Engineer: The target is a CZB domain-containing protein from Anoxybacillus: MIVGYETVRPEDVASHYQCRLGKWYFDEQTKKQLQGTPAYEKLNAPHERVHIAAKKAAEAYAKGDLKGAEAQLIELEQASIEVIRLIDELIEKVEKERTFETHLA

The starting nanobody, numbered sequentially rather than by an antibody scheme, is: EVQLLESGGGLVQPGGSLRLSCAASGRIGILLDMAWFRQAPGKERELVSEIDIIGNAKYADSVKGRFTISRDNSKNTLYLQMNSLKPEDTAVYYCNADDALDVVDYEYWGQGTLVTVSS

Modelled complex:
Amino acid sequence: MIVGYETVRPEDVASHYQCRLGKWYFDEQTKKQLQGTPAYEKLNAPHERVHIAAKKAAEAYAKGDLKGAEAQLIELEQASIEVIRLIDELIEKVEKERTFETHLA
Amino acid sequence: EVQLLESGGGLVQPGGSLRLSCAASGRIGILLDMAWFRQAPGKERELVSEIDIIGNAKYADSVKGRFTISRDNSKNTLYLQMNSLKPEDTAVYYCNADDALDVVDYEYWGQGTLVTVSS
Repeated sequence: MIVGYETVRPEDVASHYQCRLGKWYFDEQTKKQLQGTPAYEKLNAPHERVHIAAKKAAEAYAKGDLKGAEAQLIELEQASIEVIRLIDELIEKVEKERTFETHLA
Repeated sequence: EVQLLESGGGLVQPGGSLRLSCAASGRIGILLDMAWFRQAPGKERELVSEIDIIGNAKYADSVKGRFTISRDNSKNTLYLQMNSLKPEDTAVYYCNADDALDVVDYEYWGQGTLVTVSS
């Protein structure tokens, strides 16, 4: 749960293009290696949802709208679960490929 | 909150080897990029090597061919194998990582481990 967003200004929440995950995702070498991989291709949408929900939660807290903030924290959790699932899927695929190549050598 | 703890530093003669470890603990989501930085006396901190979550590594020119970065995602641990060590490698080595879900761009640093390469 994102408890710290009570004190985060909405304008300080990075876009999903500017955070570390976004910089990695949109890097040309990453795209060249992973383009066409289902988990990689699906990652952008829920990643953007995380950042949007985080910003809206911060906005709601800033206005004292605790009910609105709670709704955005639920969306944030749902989007975060999807990001984690896709990243785990991607890591598993790449690690299996690396292990397979090692055994064949 | 993520805590990074380096180990494996020490005193070694030129040409020797050391293996650094960095264990991550605390509320770990998914550590995206992990890296080793170093800071020699009187110098600015510099990137030594970094490795992304899928294992692609990059190295500073000064350490290519001598250092190997690796990570074990199941243990949330970062390694640096340092071979053919030179006096110029003497520095405090710092572990650096970020969490994939950190929307405010926080990054985490360890306290450092000292590597001294001297006759």

Analyst: All structures and binding effects here are predicted, not measured.

Engineer: In the binder, CDR2's Ile53 touches target Trp24 and Ile91, and CDR3's Val103 touches target Tyr5, Val13, His51 and Ala54. Would I53F/V103P be a stronger or weaker candidate?

Analyst: Neither; predicted binding is equivalent, so the starting design remains the reference. Phe53 adds target Ile87. Pro103 keeps a backbone hydrogen bond to target Ala14 but loses Tyr5 and Val13, so the effects may cancel.

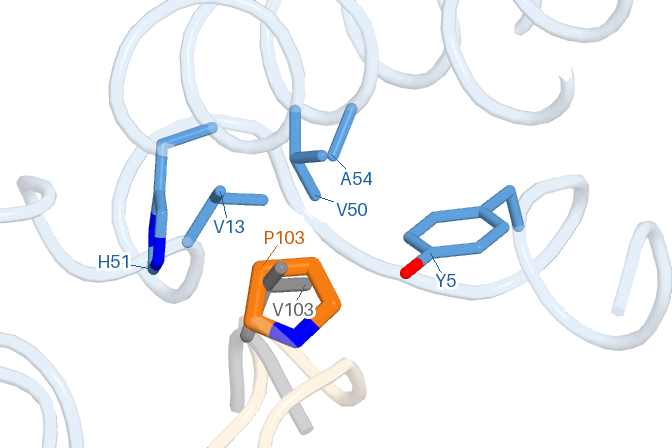
V103P near target Tyr5, Val13, His51 and Ala54, with the old side chain gray, the new orange and target residues blue. Here and below, any dashes link polar atoms that lie close in one sampled model; the text counts only contacts that most of the models share.

Engineer: Asp52 hydrogen-bonds to target Trp24, which Ile53 also touches. Should I worry that D52H/I53W might wreck binding?

Analyst: No, predicted binding hardly changes. The pose shifts, leaving His52 without a steady contact and Trp53 against target Leu21, Trp24 and Ile87. New polar contacts elsewhere may compensate.

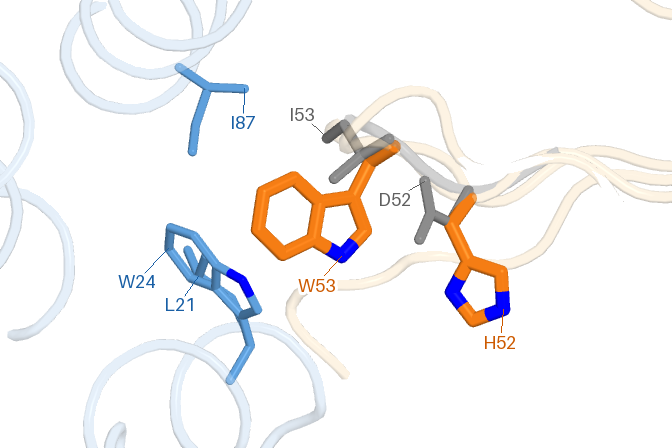
D52H/I53W near target Leu21, Trp24 and Ile87, with the old binder laid onto the new pose.

Engineer: CDR3's Asp98 and Glu107 both form salt bridges with target Arg20. Is D98N/E107D likely to harm binding?

Analyst: No, it is predicted to help, and becomes the reference. Asp107 keeps its bridge, while Asn98 simply rests against that arginine. One negative partner may be enough.

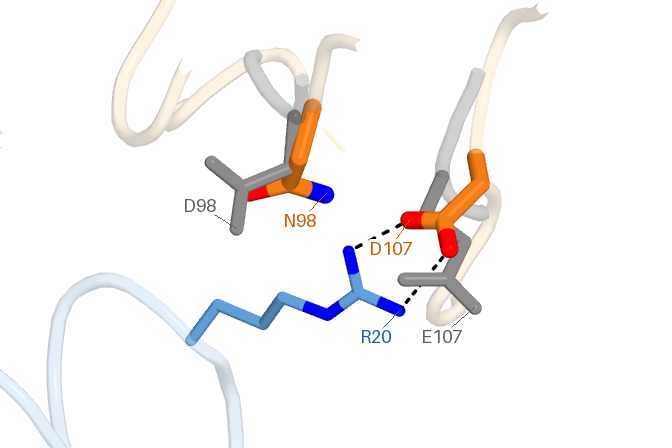
D98N/E107D beside target Arg20.

Engineer: CDR1's Arg27 has no lasting contact, while Asp52 bonds to target Trp24. Does R27G/D52E improve binding?

Analyst: No, the prediction is roughly neutral. The longer Glu52 trades the hydrogen bond for packing against the same ring, perhaps an even exchange.

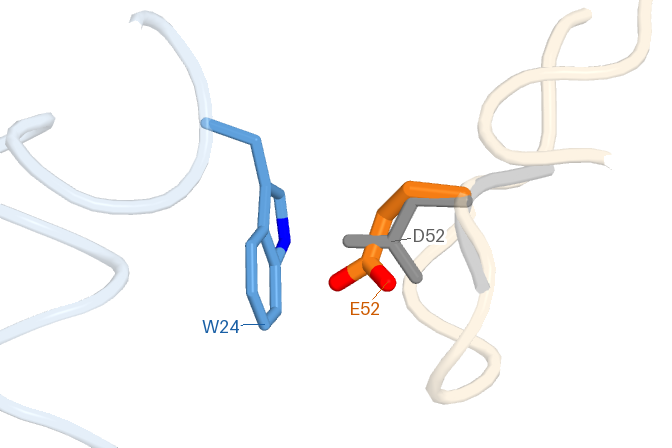
D52E beside target Trp24.

Engineer: In CDR1, Ile30 touches target Ile84 and Ile87, and Asp33 has no steady partner. Would I30V/D33Y bind more strongly or weakly?

Analyst: More strongly, by prediction, making it the reference. Val30 keeps both contacts and Tyr33 reaches target Trp24. The added aromatic packing plausibly helps, though neither replacement is isolated.

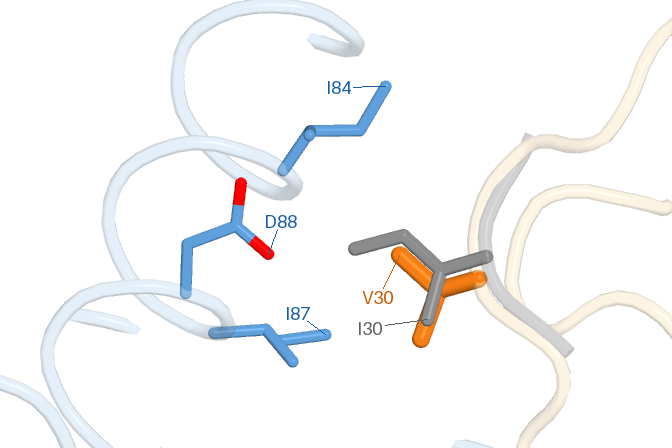
I30V near target Ile84, Ile87 and Asp88.

Engineer: Ile53 now touches only target Ile91, and CDR3's Asp105 grazes target Cys19 and Arg20. I'm worried about I53F/D105N. Should I be?

Analyst: No, it is expected to enhance binding and becomes the reference. Phe53 contacts target Trp24, Ile87, Leu90 and Ile91, while Asn105 stays peripheral. The ring may fill this hydrophobic patch better, but the earlier I53F mutant is neutral, so removing the charge may matter too.

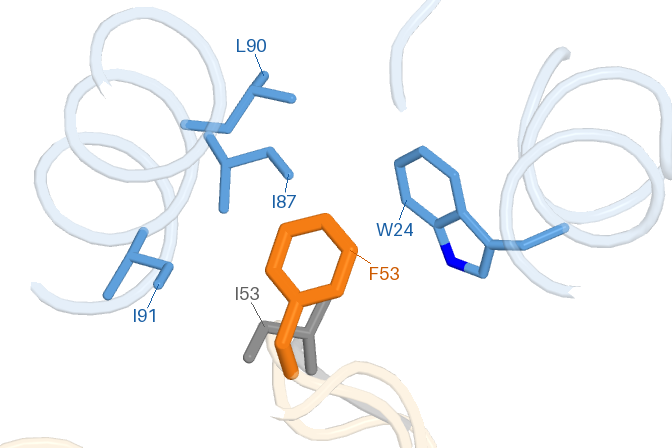
I53F among target Trp24, Ile87, Leu90 and Ile91.

Engineer: Phe53 occupies that patch, and CDR3's Val104 brushes target Val8, Asp12 and Val13. Is F53Y/V104L likely to be harmful?

Analyst: No, it is predicted to be beneficial, and this mutant becomes the reference. Tyr53 lies against target Arg20, Leu21 and Trp24, hydrogen-bonding to the Leu21 backbone. Leu104 packs against target Val8 and Val13, and Tyr33 gains a hydrogen bond to target Arg20. Both the hydroxyl and the longer leucine may contribute.

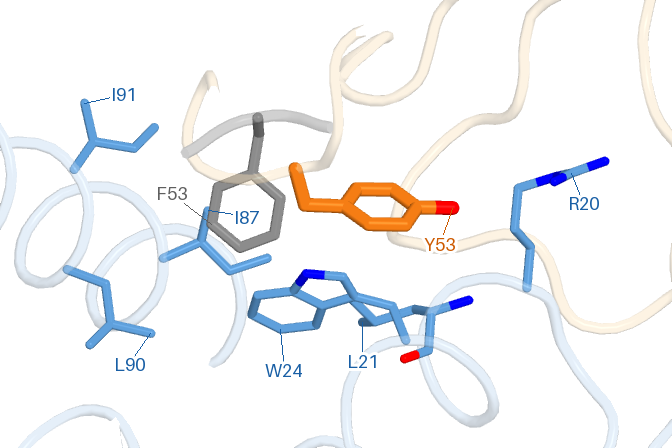
F53Y among target Arg20, Leu21, Trp24, Ile87, Leu90 and Ile91.

Engineer: CDR1's Leu32 touches target Ile87, and Asn105 skims target Ala14, Gln18, Cys19 and Arg20. Does L32I/N105F improve binding?

Analyst: No, predicted binding is far worse. Ile32 moves to target Arg20, Leu21 and Trp24, and Phe105 covers target Ala14, Gln18 and Cys19. Binder Tyr33 and Tyr53 lose their hydrogen bonds, perhaps because Ile32 competes for their space.

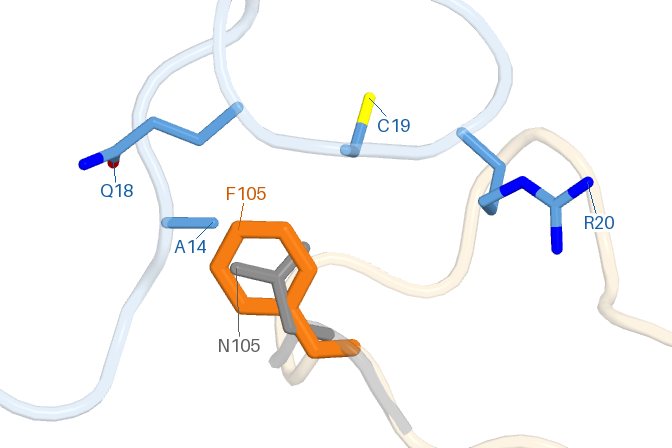
N105F near target Ala14, Gln18, Cys19 and Arg20.

Engineer: CDR3's Leu101 rests on target Ser80, Val83 and Ile84, while Asn105 makes only glancing contact. Would L101I/N105S be a stronger or weaker candidate?

Analyst: Much weaker, it seems, with no reliable pose predicted. Isoleucine branches nearer the backbone and may fit that helix poorly, but there are no dependable contacts to confirm it.

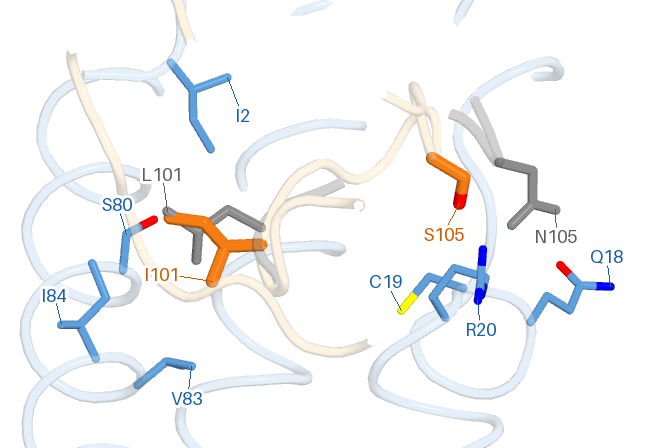
L101I/N105S near target Gln18, Cys19, Arg20, Ser80, Val83 and Ile84.

Engineer: CDR2's Ile54 touches target Trp24, Leu34, Leu90 and Ile91, and Leu101 sits on that helix. Should I worry about I54Y/L101V?

Analyst: Yes, binding is predicted to worsen sharply, and the binder's placement is uncertain. Tyrosine may be too bulky, or valine too short.

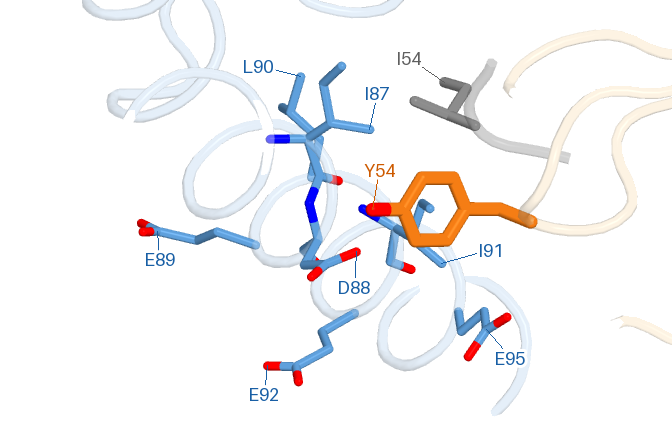
I54Y near target Ile87, Leu90 and Ile91, with the mutant laid onto the reference pose.

Engineer: Ile54 has those same hydrophobic partners, and Asn98 touches target Arg20. Is I54V/N98D likely to harm binding?

Analyst: Yes, the prediction is worse. Val54 swaps target Leu34 for Val94. Asp98 touches target Arg20 without a salt bridge, and binder Tyr33 loses its hydrogen bond there. The restored charge may be poorly accommodated.

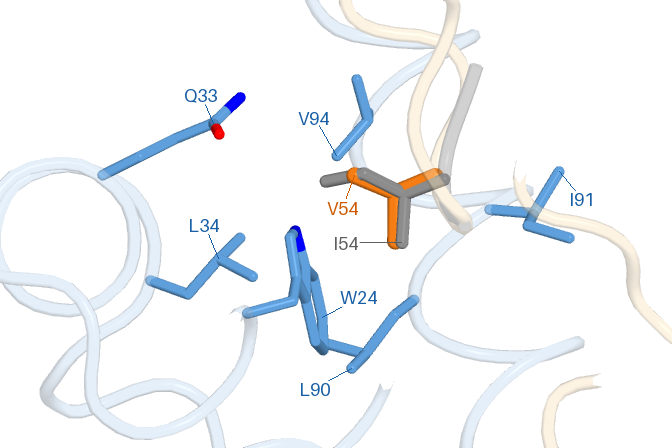
I54V near target Trp24, Leu34, Leu90, Ile91 and Val94.

Engineer: Tyr33 and Asn98 both lean on target Arg20. Does Y33V/N98S improve binding?

Analyst: No, computed binding is much worse. Ser98 keeps contact, but Val33 scarcely reaches the arginine, and Tyr53 loses its bond to target Leu21. The two tyrosines may support each other.

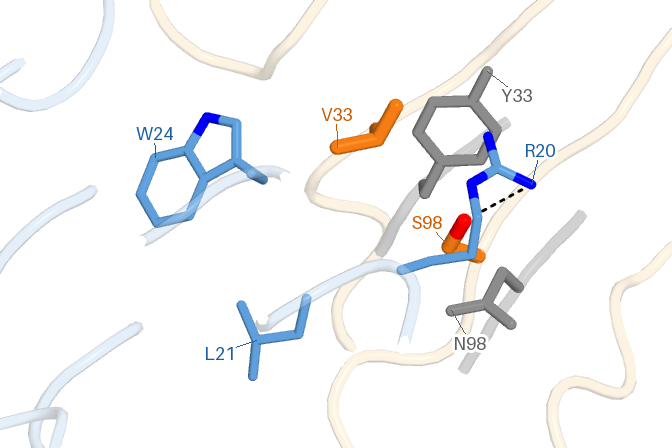
Y33V/N98S near target Arg20, Leu21 and Trp24.

Engineer: Ile54 reaches target Leu34, and CDR2's Asn56 hydrogen-bonds to target Gln33 and Arg98. Would I54V/N56Q be stronger or weaker?

Analyst: Neither; it is predicted to be equivalent, so the reference stays. Val54 again finds target Val94, Gln56 bonds only to target Gln33, and binder Tyr53 loses its hydrogen bond. Valine seems tolerable, which points to N98D as the liability in I54V/N98D.

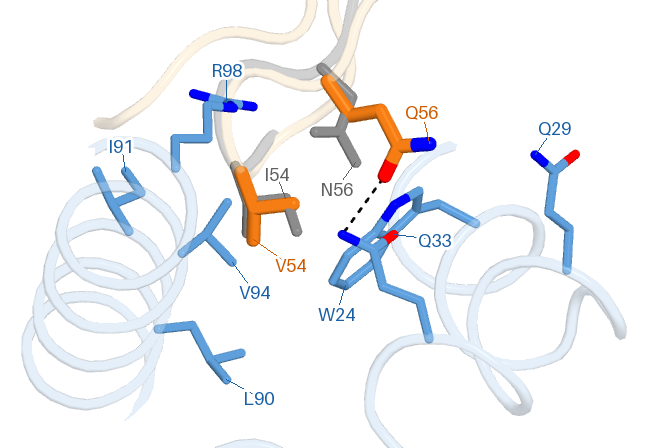
I54V/N56Q near target Trp24, Gln33, Val94 and Arg98.

Engineer: Asn56 has those two bonds, and Asn98 touches target Arg20. I'm worried N56D/N98Q might wreck binding. Should I be?

Analyst: Yes, a large loss is predicted. Asp56 gains a salt bridge to target Arg98, and Gln98 a hydrogen bond to target Arg20, while binder Tyr53 loses its bond and Ile54 leaves target Ile91. These contacts don't explain so large a drop.

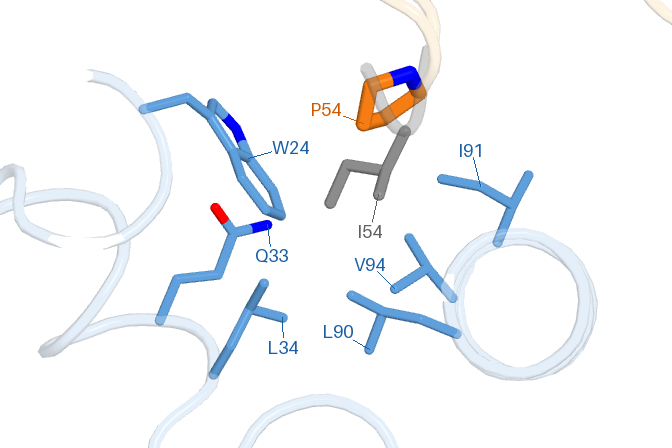
I54P near target Trp24, Leu34, Leu90 and Ile91.

Engineer: Ile54 touches target Trp24, Leu34, Leu90 and Ile91, and Asn98 touches target Arg20. I54P/N98L comes directly after I54V/N56Q in the order of mutants, ahead of N56D/N98Q, and starts from the same reference. Should it worry me?

Analyst: Yes, predicted binding is far worse, without a trustworthy pose. Proline may distort CDR2, or leucine may suit the arginine's polar surroundings poorly.

Engineer: Y53L/V103P falls between I54P/N98L and N56D/N98Q. Tyr53 bonds to target Leu21, and Val103 touches target Tyr5, Val13, His51 and Ala54. Is it likely to be harmful?

Analyst: Yes, it is predicted to be very harmful. Leu53 touches only target Trp24 and Ile91, both tyrosine hydrogen bonds vanish, and Pro103 loses target Tyr5 and Val13. Since the earlier V103P mutant is neutral, losing the ring is the likelier cause.

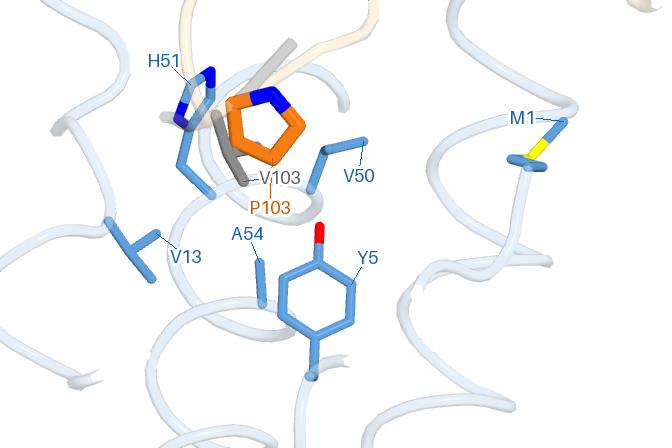
V103P near target Tyr5, Val13, His51 and Ala54.

Engineer: Returning to N56D/N98Q, do its extra polar contacts improve binding?

Analyst: Not overall: that mutant's much worse prediction leaves the reference unchanged. Polar groups must shed water to pair up, which may cancel the benefit.

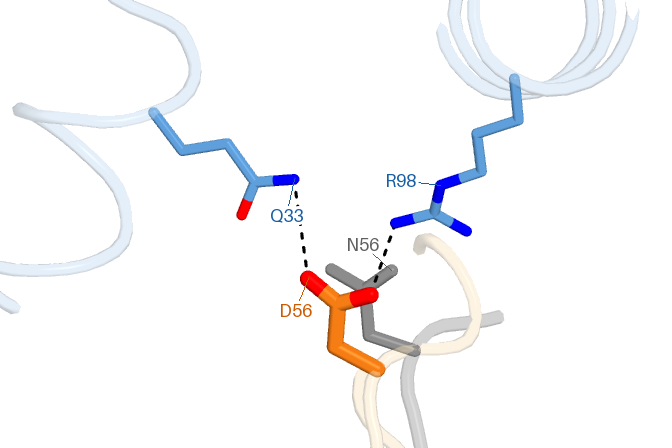
N56D beside target Gln33 and Arg98.

Engineer: Tyr53 and Ile54 both touch target Trp24. Would Y53W/I54K be a stronger or weaker candidate?

Analyst: Far weaker, by prediction, with no convincing pose. Lysine would bring charge into a hydrophobic patch, and tryptophan lacks tyrosine's hydroxyl. Either may be responsible.

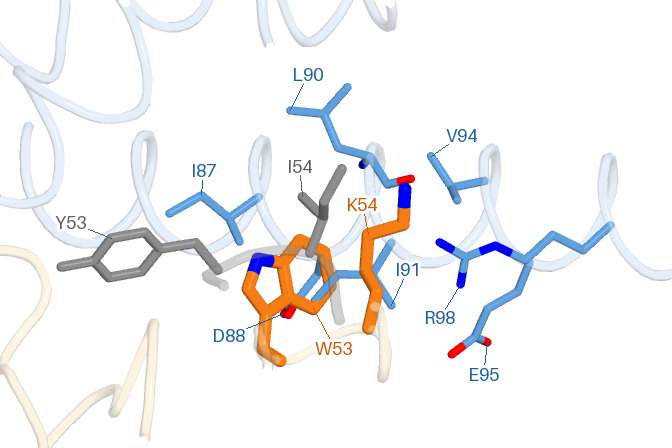
Y53W/I54K near target Ile87, Leu90, Ile91 and Val94, with the mutant laid onto the reference pose.

Engineer: CDR3's Asn96 grazes target Arg20, and Leu101 touches target Ser80, Val83 and Ile84. Should I worry about N96L/L101F?

Analyst: No, it is predicted to leave binding alone, and the reference stands. Leu96 packs against target Arg20 and Phe101 adds target Val50. Losing binder Tyr33's hydrogen bond and Leu104's contact with target Val13 may offset those gains.

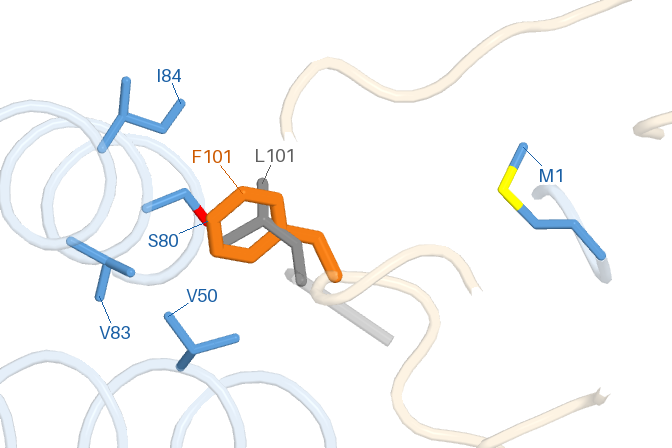
L101F near target Val50, Ser80, Val83 and Ile84.

Engineer: Tyr53 touches target Arg20, Leu21 and Trp24, and Leu101 has its three helix partners. Is Y53I/L101S likely to harm binding?

Analyst: Yes, severe harm is predicted. Ile53 touches only target Ile91, and Ser101 only target Ile84. Both smaller side chains probably leave surface uncovered, and the tyrosine hydrogen bonds are gone.

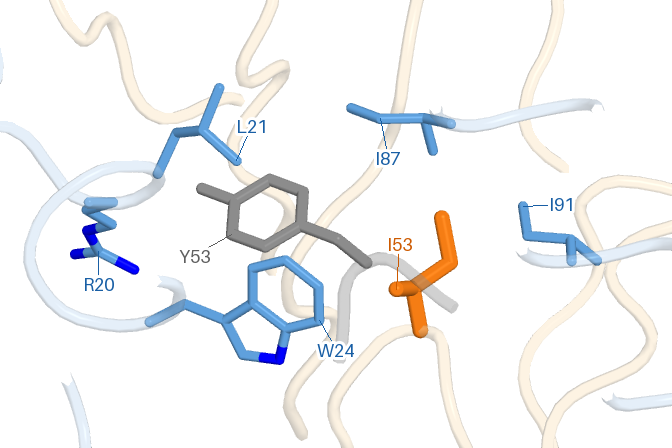
Y53I near target Arg20, Leu21, Trp24, Ile87 and Ile91.

Engineer: Which design is best overall?

Analyst: The reference carrying I30V/D33Y/I53Y/D98N/V104L/D105N/E107D, which has a confidently modelled interface and is predicted to bind far better than the start: EVQLLESGGGLVQPGGSLRLSCAASGRIGVLLYMAWFRQAPGKERELVSEIDYIGNAKYADSVKGRFTISRDNSKNTLYLQMNSLKPEDTAVYYCNANDALDVLNYDYWGQGTLVTVSS

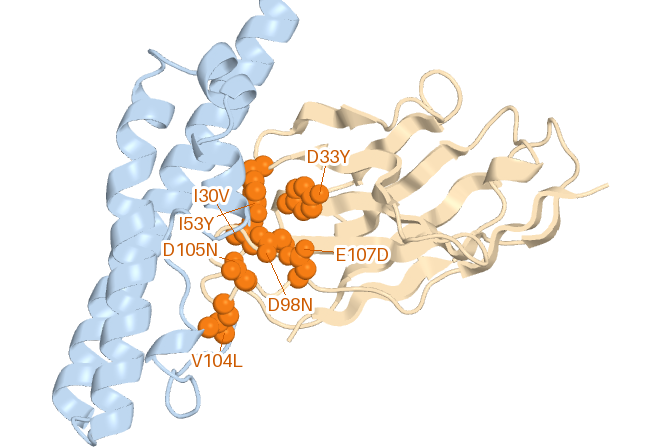
The final complex, with the target pale blue, the binder pale orange and side chains that differ from the start as orange spheres.

Engineer: What does this target want from a binder?

Analyst: Around target Arg20, Leu21 and Trp24, the predictions favor tyrosines at binder positions 33 and 53, which combine packing with hydrogen bonding. Neutral Asn98 and salt-bridging Asp107 also meet target Arg20, while Asp52 bonds to target Trp24 and Asn56 to target Gln33 and Arg98.

Elsewhere they favor hydrophobic binder side chains: Val30, Leu32, isoleucine or valine at 54, and leucine or phenylalanine at 101 against the target's helices, with Val103 and Leu104 over the loop carrying target Val13.

They disfavor aliphatic replacements for the two tyrosines; tyrosine, proline or lysine at 54; small or beta-branched residues at 101; L32I with N105F; and each replacement tried for Asn98. These come from paired replacements, so individual blame is uncertain, and extra contacts alone do not ensure better predicted binding.